Fitting a minibinder to an acyl-CoA thioesterase

An exposed protein surface poses a chemical problem: its polar groups are already well served by water, so a binder must replace the hydrogen bonds it displaces while finding enough nonpolar surface to bury. The site here, on an acyl-CoA thioesterase from an unclassified Sediminibacterium, combines an open strand edge with hydrophobic and charged side chains.

Target sequence: MNRIKINLPEHFSFSTHLQIRVTDLNYGGHVGNDTVLSLLQEARQQFLQSRGYAELQVESYGLIMADAMVEYKKEMNHLDQIKIEIVATDFDKMGFDLYYKVTIQKNGEEILAVRAKTGMMLFDYQIGKKVSMTDKIIAVLH

The starting minibinder, 77 residues long: SSVYIRFGDMSPEEMKAELERLFEQLERASPSQRAAILQQIISVAAHLIDATDDPEEREDLKGMLRRVPAEAIRLQQ

This is the structural model for those sequences.
Amino acid sequence: MNRIKINLPEHFSFSTHLQIRVTDLNYGGHVGNDTVLSLLQEARQQFLQSRGYAELQVESYGLIMADAMVEYKKEMNHLDQIKIEIVATDFDKMGFDLYYKVTIQKNGEEILAVRAKTGMMLFDYQIGKKVSMTDKIIAVLH
Amino acid sequence: SSVYIRFGDMSPEEMKAELERLFEQLERASPSQRAAILQQIISVAAHLIDATDDPEEREDLKGMLRRVPAEAIRLQQ
């Protein structure tokens, strides 16, 4: 069995807080794995907005995923307060990585729930092609 | 436990199968799950444009993706 281990950067440039809602739960009463991707997407949208962008609006382009890696450490439950920290790093001509650290906030403690990484690329929706990163976009997302 | 997805390593056949699964998943998705599934659909379709040898399929995919920004704006209203 191959195990994926994600080494998080030491520093994150963005954080957001969310509360787990009943609509985030599976039949077992926990946040299901598919819902974790939805929480990451919400946090990613907020990160992009904090930089003046959106998932479909990075200058004249949008973002697509090249890959996604998710490591589940602890189940999240209804009404949990979670923090999602994001940093963009590993920039090159083809794209960049987003790292995510999801922690449950409980009584002044932080409990690691999820580590994740998504590889991101730029896409030109008008011509239907992947495009290279620019210095401006790299500087804004840093 | 962990999950790993690498779209660029899929064959065209795997990408098409994945698109079918994602569209089925979208039909059953809760509102909170929909955006993430749509982004996966967009991502697989974008990779399939590069991977397919069929010019008609490539143009169909490009046409589909060209409409995404307008559809996203409309749904936000």
């Amino acid at each position: 069995m191959n195990r994926i281990k994600i080494n998080l950067p030491e520093h994150f440039s963005f954080s957001t807080h969310l509360q787990i809602r009943v609509t985030d739960l599976n039949y077992g009463g926990h946040v299901g794995n598919d819902t974790v991707l939805s929480l990451l997407q919400e946090a990613r949208q907020q990160f992009l907005q904090s930089r003046g962008y959106a998932e479909l609006q990075v200058e004249s382009y949008g973002l697509i995923m090249a890959d996604a890696m998710v490591e589940y450490k602890k189940e999240m439950n209804h009404l949990d307060q979670i923090k999602i920290e994001i940093v963009a790093t590993d920039f090159d001509k083809m794209g960049f990585d987003l790292y995510y650290k999801v922690t449950i906030q409980k009584n002044g403690e932080e409990i690691l729930a999820v580590r994740a990484k998504t590889g991101m690329m730029l896409f030109d929706y008008q011509i239907g092609k992947k495009v290279s990163m620019t210095d401006k976009i790299i500087a804004v997302l840093h | 436990s962990s999950v790993y997805i690498r779209f660029g390593d899929m064959s065209p056949e795997e990408m098409k199968a994945e698109l079918e699964r994602l569209f089925e998943q979208l039909e059953r998705a809760s509102p909170s799950q929909r955006a993430a599934i749509l982004q996966q659909i967009i991502s697989v379709a974008a990779h399939l444009i590069d991977a397919t040898d069929d010019p008609e399929e490539r143009e169909d995919l490009k046409g589909m993706l060209r409409r995404v920004p307008a559809e996203a704006i409309r749904l936000q209203q």

All structures and outcomes here are computed, and describe predicted interface quality with no experimental support.

The binder's opening strand and the loop after it run along the target's strand edge, with Ser1, Val3, Ile5 and Phe7 making backbone hydrogen bonds to the target's Tyr72, Val70, Ala68 and Ala66, respectively. The binder's second helix crosses the target's Glu55, Ile64 and Met65, and places Asp50 in a salt bridge with the target's Lys130. Its third helix rests against the target's Phe123 and Tyr125. Every mutation is made in the binder, on the running best, which at first is the starting design.

The first variant changes glutamine 39 to arginine and serine 43 to histidine, both in the second helix, and the prediction places it far below the running best. Gln39 hydrogen bonds to the target's Glu55, whereas Arg39 lies against the target's Leu56 and forms no salt bridge with the glutamate. Ser43 hydrogen bonds to the target's Met65 backbone; His43 gives that up and touches the target's Ile64. The binder's His47 also loses the target's Lys130. Larger side chains may be disturbing how the helix sits, though the blame cannot be divided. Both mutations are dropped.

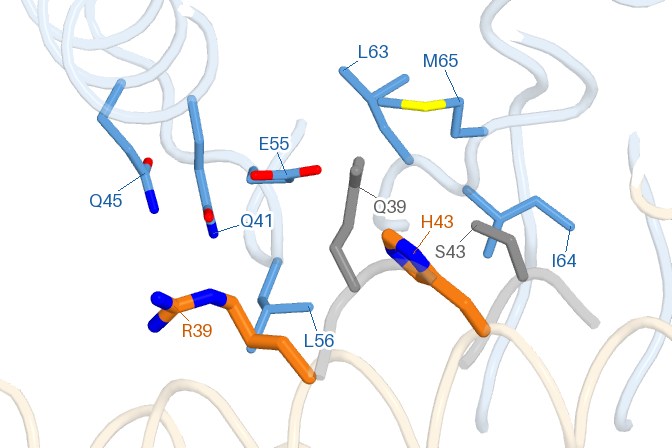
Glutamine 39 to arginine and serine 43 to histidine near the target's Glu55, Leu56, Ile64 and Met65, with old side chains gray, new ones orange and target residues blue. Only one of the repeated predictions is pictured each time, with dashes for its possible hydrogen bonds; the text follows the consensus of the predictions, so the two can differ.

Following glutamine 39 to methionine, the binder is predicted to bind more strongly. The hydrogen bond to the target's Glu55 disappears, but Met39 still lies against that residue and now reaches the target's Met65. Methionine is flexible and nonpolar, so the likely explanation is that added burial is worth more here than a hydrogen bond that water could also supply. This variant becomes the running best.

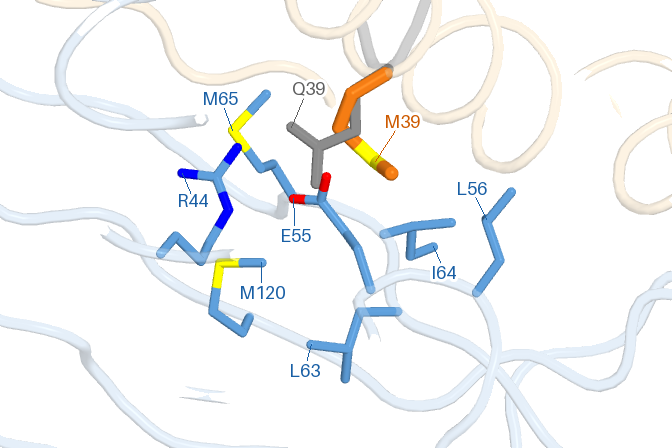
Glutamine 39 to methionine beside the target's Glu55, Leu56 and Met65.

With valine 3 to isoleucine, in the opening strand, the next variant roughly matches the running best in the prediction. The backbone bond to the target's Val70 stays, while the side chain trades the target's Asn33 for Leu37, Val70 and Tyr72. Both amino acids are beta-branched and suit a strand, and the extra contacts bring no evident benefit. Val3 stays.

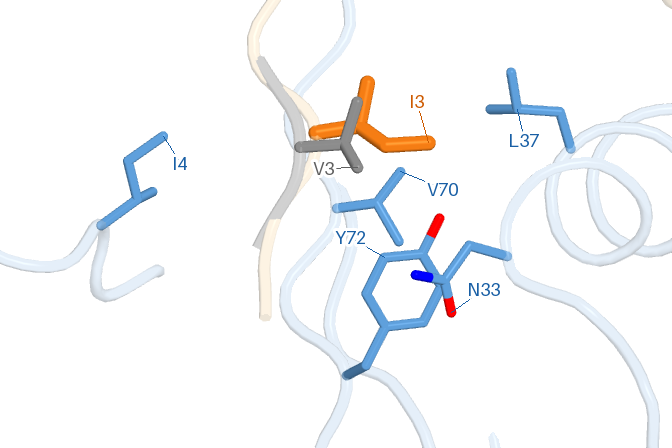
Valine 3 to isoleucine among the target's Asn33, Leu37, Val70 and Tyr72.

Relative to the running best, serine 2 to valine with alanine 35 to leucine seems to disfavor the modelled complex. On the strand, Ser2 touches the target's Ile4, whereas Val2 meets the target's Glu71, a poor partner for a nonpolar group. On the second helix, Leu35 presses against the target's Gln41, which alanine only grazes. The binder's Arg66 also loses its bond to the target's Gln126 backbone. Any of these could contribute, and neither mutation is kept.

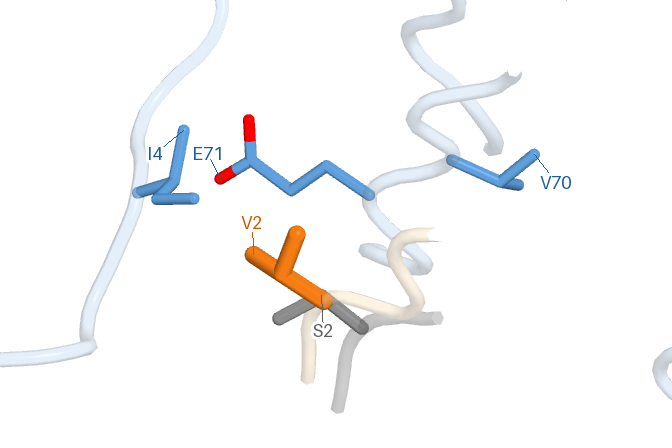
Serine 2 to valine near the target's Ile4, Val70 and Glu71.

As a result of histidine 47 to phenylalanine and proline 69 to isoleucine, predicted affinity increases. His47, in the second helix, hydrogen bonds to the target's Met65 backbone and Lys130. Phe47 cannot do so, but nestles among the target's Ile64, Ala66, Met121 and Lys130, whose long side chain is mostly hydrocarbon. In the third helix, Ile69 touches the target's Tyr125 as proline does, and also restores a backbone amide hydrogen, which generally suits a helix. The binder's Gly8 gains a backbone bond to the target's Ala66. The ring's new surroundings are an attractive explanation, but the credit belongs to the pair, and both enter the running best.

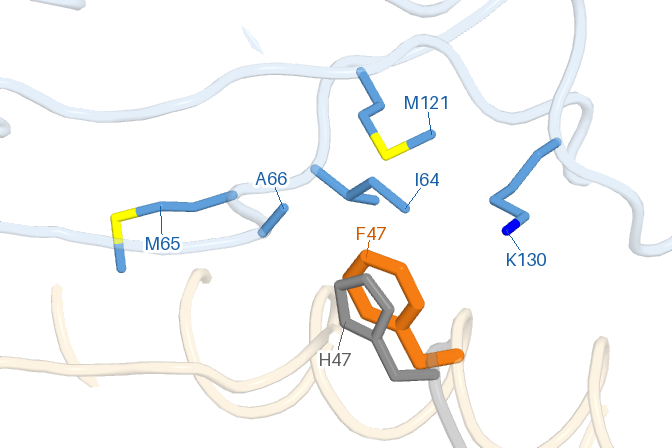
Histidine 47 to phenylalanine among the target's Ile64, Ala66, Met121 and Lys130.

Changing isoleucine 42 to methionine, in the second helix, puts the design below the running best in the prediction. Ile42 rests on the target's Tyr125, while Met42 meets the target's Leu56 instead. The binder's Arg58 also loses its bonds to the target's Ile127 and Gly128 backbone. Both side chains are hydrophobic, so shape probably matters, with the compact branched one better at holding the tyrosine. Ile42 is retained.

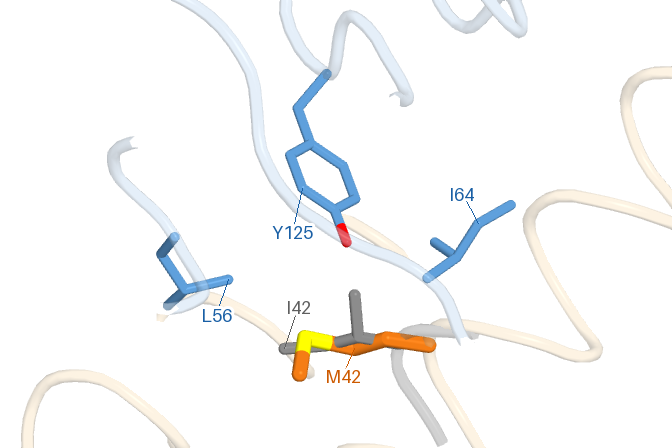
Isoleucine 42 to methionine near the target's Leu56, Ile64 and Tyr125.

After phenylalanine 7 to methionine and alanine 72 to phenylalanine, binding is expected to be weaker. Met7, in the loop, keeps the backbone bond to the target's Ala66 and touches that residue, but leaves the target's Met65, which the ring covers. The neighboring bond from the binder's Gly8 is lost. In the third helix, Phe72 reaches the target's Glu55 and Leu56, where alanine hardly brushes the leucine. The added contact may fail to repay the loss at the strand edge, or may itself be unfavorable. The pair is discarded.

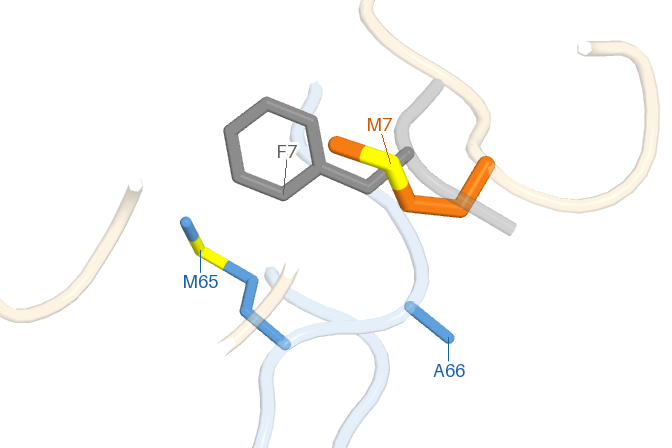
Phenylalanine 7 to methionine beside the target's Met65 and Ala66.

Valine 3 to isoleucine, now combined with alanine 36 to serine, is computed to perform about as well as the running best. Ile3 keeps the target's Asn33 and the backbone bond to Val70, and exchanges contact with the target's Tyr72 for Leu37 and Val70. Ser36, in the second helix, sits against the target's Ser38 just as alanine does. These look like conservative exchanges, and neither is adopted.

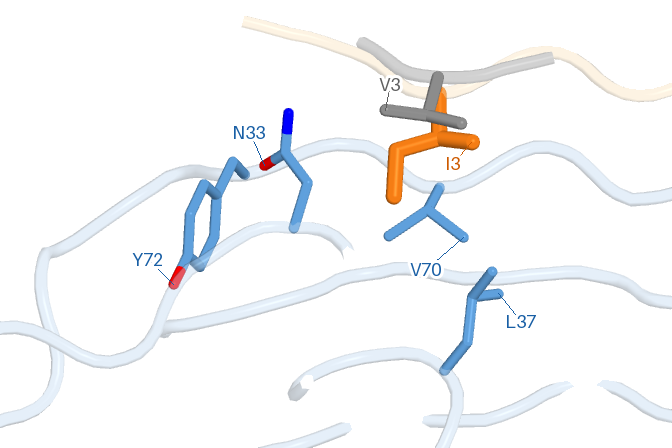
Valine 3 to isoleucine, from the two-mutation variant, near the target's Asn33, Leu37, Val70 and Tyr72.

Alanine 36 to serine together with glutamine 76 to methionine seems to leave predicted complex formation unaffected. Ser36 again touches the target's Ser38 without hydrogen bonding to it. Near the end of the third helix, Gln76 only skims the target's Gln45 and Leu56, and Met76 only skims the target's Gln41. The binder's Gln33 picks up a hydrogen bond to the target's Thr35, with no visible payoff. The running best stands.

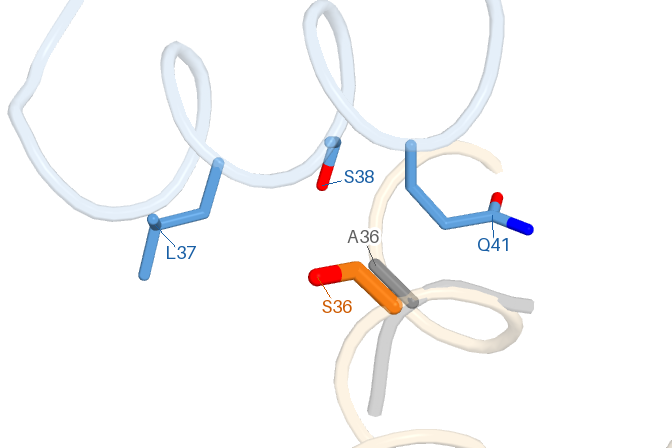
Alanine 36 to serine next to the target's Leu37, Ser38 and Gln41.

With alanine 35 to leucine alone, predicted affinity holds. A glancing contact with the target's Gln41 becomes a glancing contact with its Gln45, so the larger side chain appears to bury little. This points toward Val2 as the liability in the earlier pairing, although the running best has changed since then. Ala35 remains.

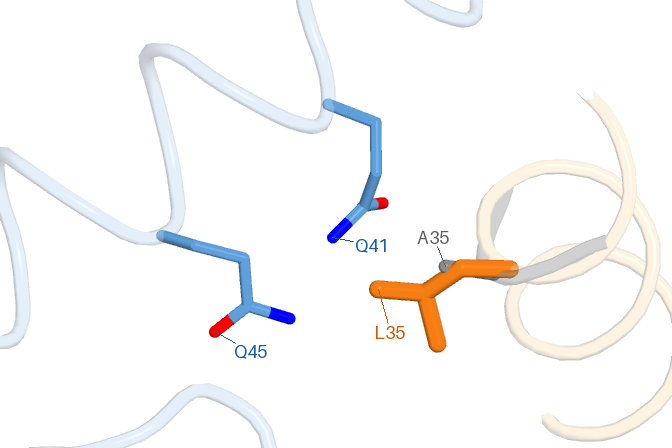
Alanine 35 to leucine near the target's Gln41 and Gln45.

Glutamine 76 to methionine on its own comes out level with the running best in the model. Met76 just brushes the target's Gln45 and loses glutamine's faint contact with the target's Leu56. The same exchange helps at binder position 39, but here there is presumably too little target surface within reach. It is not carried forward.

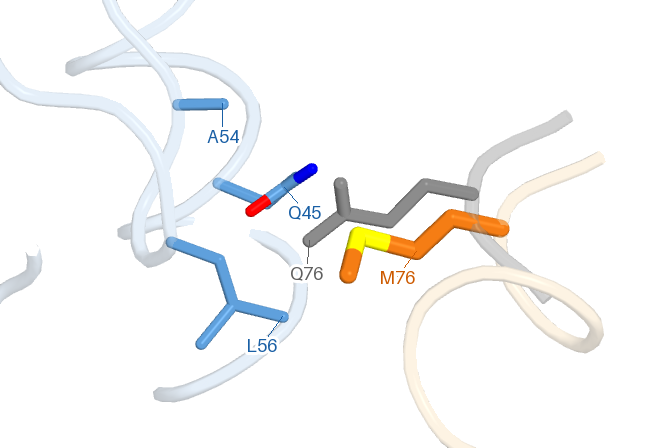
Glutamine 76 to methionine near the target's Gln45, Ala54 and Leu56.

Following phenylalanine 47 to tyrosine, the binder is predicted to bind more weakly. Tyr47 keeps the target's Ile64 and Ala66 but loses its Met121 and Lys130, and the backbone bonds that the binder's Gly8 and Arg58 make to the target also go. The added hydroxyl finds no hydrogen-bond partner on the target and probably displaces the ring from a largely nonpolar spot. Phe47 stays.

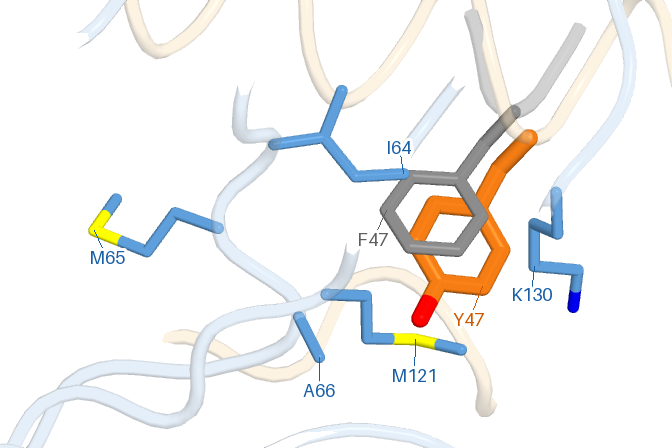
Phenylalanine 47 to tyrosine among the target's Ile64, Ala66, Met121 and Lys130.

The variant with phenylalanine 47 to glutamine underperforms the running best by a wide predicted margin. Gln47 holds on to the target's Ile64 alone, abandoning Ala66, Met121 and Lys130. Taken with tyrosine, this suggests that the position wants a broad nonpolar face: a ring with a hydroxyl costs something, and a polar chain without a ring costs much more. Phe47 is again retained.

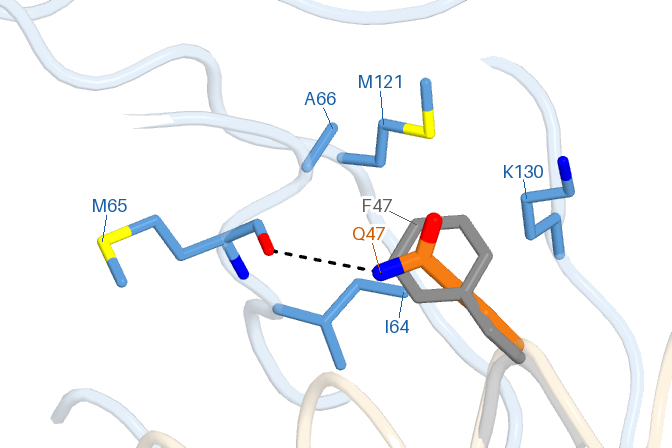
Phenylalanine 47 to glutamine near the target's Ile64, Ala66, Met121 and Lys130.

Compared with the running best, phenylalanine 7 to asparagine with glutamine 76 to threonine appears to disfavor the predicted complex. Asn7 keeps the backbone bond to the target's Ala66 and adds a hydrogen bond to the target's Met65 backbone, but no longer covers that methionine. Thr76 makes no lasting contact with the target. Since Gln76 is already peripheral, loss of the ring is the likelier cause, though this variant does not isolate it. Neither mutation is kept.

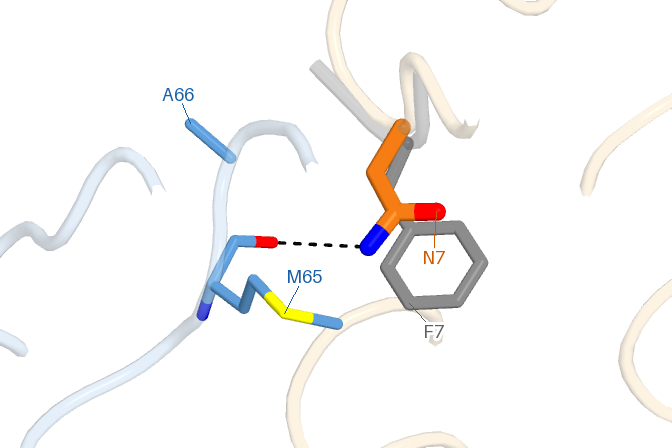
Phenylalanine 7 to asparagine beside the target's Met65 and Ala66.

When serine 1 changes to glycine, computed affinity holds about steady. Gly1 makes the same backbone hydrogen bond to the target's Tyr72. That interaction needs no side chain, which probably explains why removing one matters so little. Ser1 is left in place.

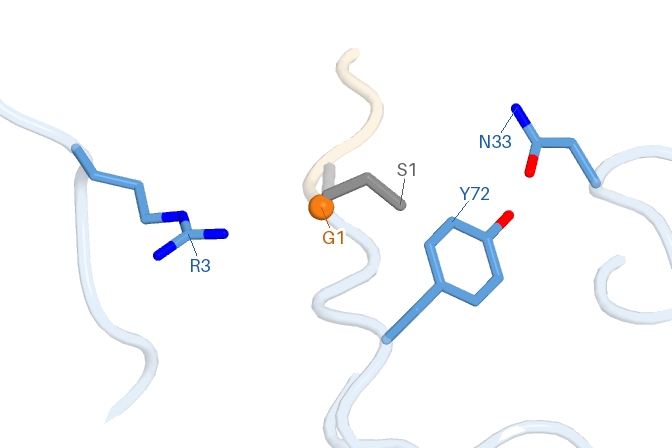
Serine 1 to glycine near the target's Arg3, Asn33 and Tyr72.

The prediction for lysine 62 to arginine, in the third helix, places it level with the running best. Lys62 hydrogen bonds to the target's Gln126 backbone, and Arg62 binds the backbone of the target's Tyr125 as well. Meanwhile the binder's Arg58 loses its bond to the target's Ile127, so gain and loss along this loop may cancel. Lys62 stays.

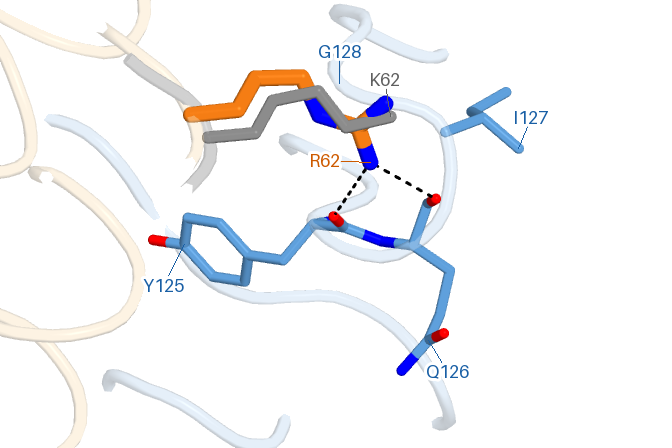
Lysine 62 to arginine along the target's loop at Tyr125, Gln126 and Ile127.

Following phenylalanine 7 to valine and serine 43 to leucine, predicted binding is far weaker. The model cannot place this binder on the target with confidence, so there are no new contacts to interpret. In the running best, Phe7 and Ser43 both touch the target's Met65, and Ser43 hydrogen bonds to its backbone, which a leucine side chain cannot do. Disturbing both plausibly undermines the center of the interface. Both mutations are rejected.

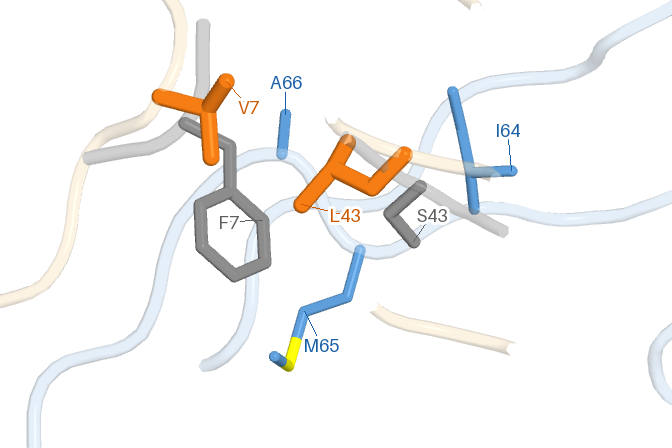
Serine 43 to leucine and phenylalanine 7 to valine near the target's Ile64, Met65 and Ala66.

The best design overall carries glutamine 39 to methionine, histidine 47 to phenylalanine and proline 69 to isoleucine. It is predicted to be far better than the start, with a confidently modelled interface.

Its sequence: SSVYIRFGDMSPEEMKAELERLFEQLERASPSQRAAILMQIISVAAFLIDATDDPEEREDLKGMLRRVIAEAIRLQQ

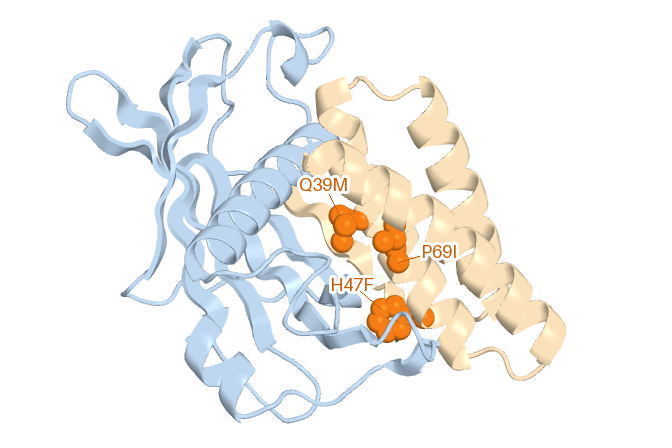
The whole final complex, with the target pale blue, the binder pale orange and the side chains that differ from the start as orange spheres.

The predictions favor a binder that pairs its backbone with the target's strand from Ala66 to Tyr72 and covers the neighboring hydrophobic surface closely. On the binder, that means phenylalanine at 47 against the target's Ile64, Ala66, Met121 and Lys130, flexible nonpolar methionine at 39 by the target's Glu55 and Leu56, and branched isoleucine at 42 on the target's Tyr125, which Ile69 also touches. An aromatic ring at binder position 7 and a small hydrogen-bonding residue at 43 also appear preferred around the target's Met65, though both were changed only in pairs. The binder's Asp50 keeps its salt bridge to the target's Lys130, but its worth is untested.

The predictions argue against polar groups at binder position 47, methionine at 42 and, less certainly, bulk at 43, loss of the ring at 7 or valine at 2. The changes tried at binder positions 1, 3, 35, 36 and 62, and methionine at 76, make little difference. What the models favor is a well-fitted nonpolar side chain where the target can bury it, with the backbone hydrogen bonds left intact.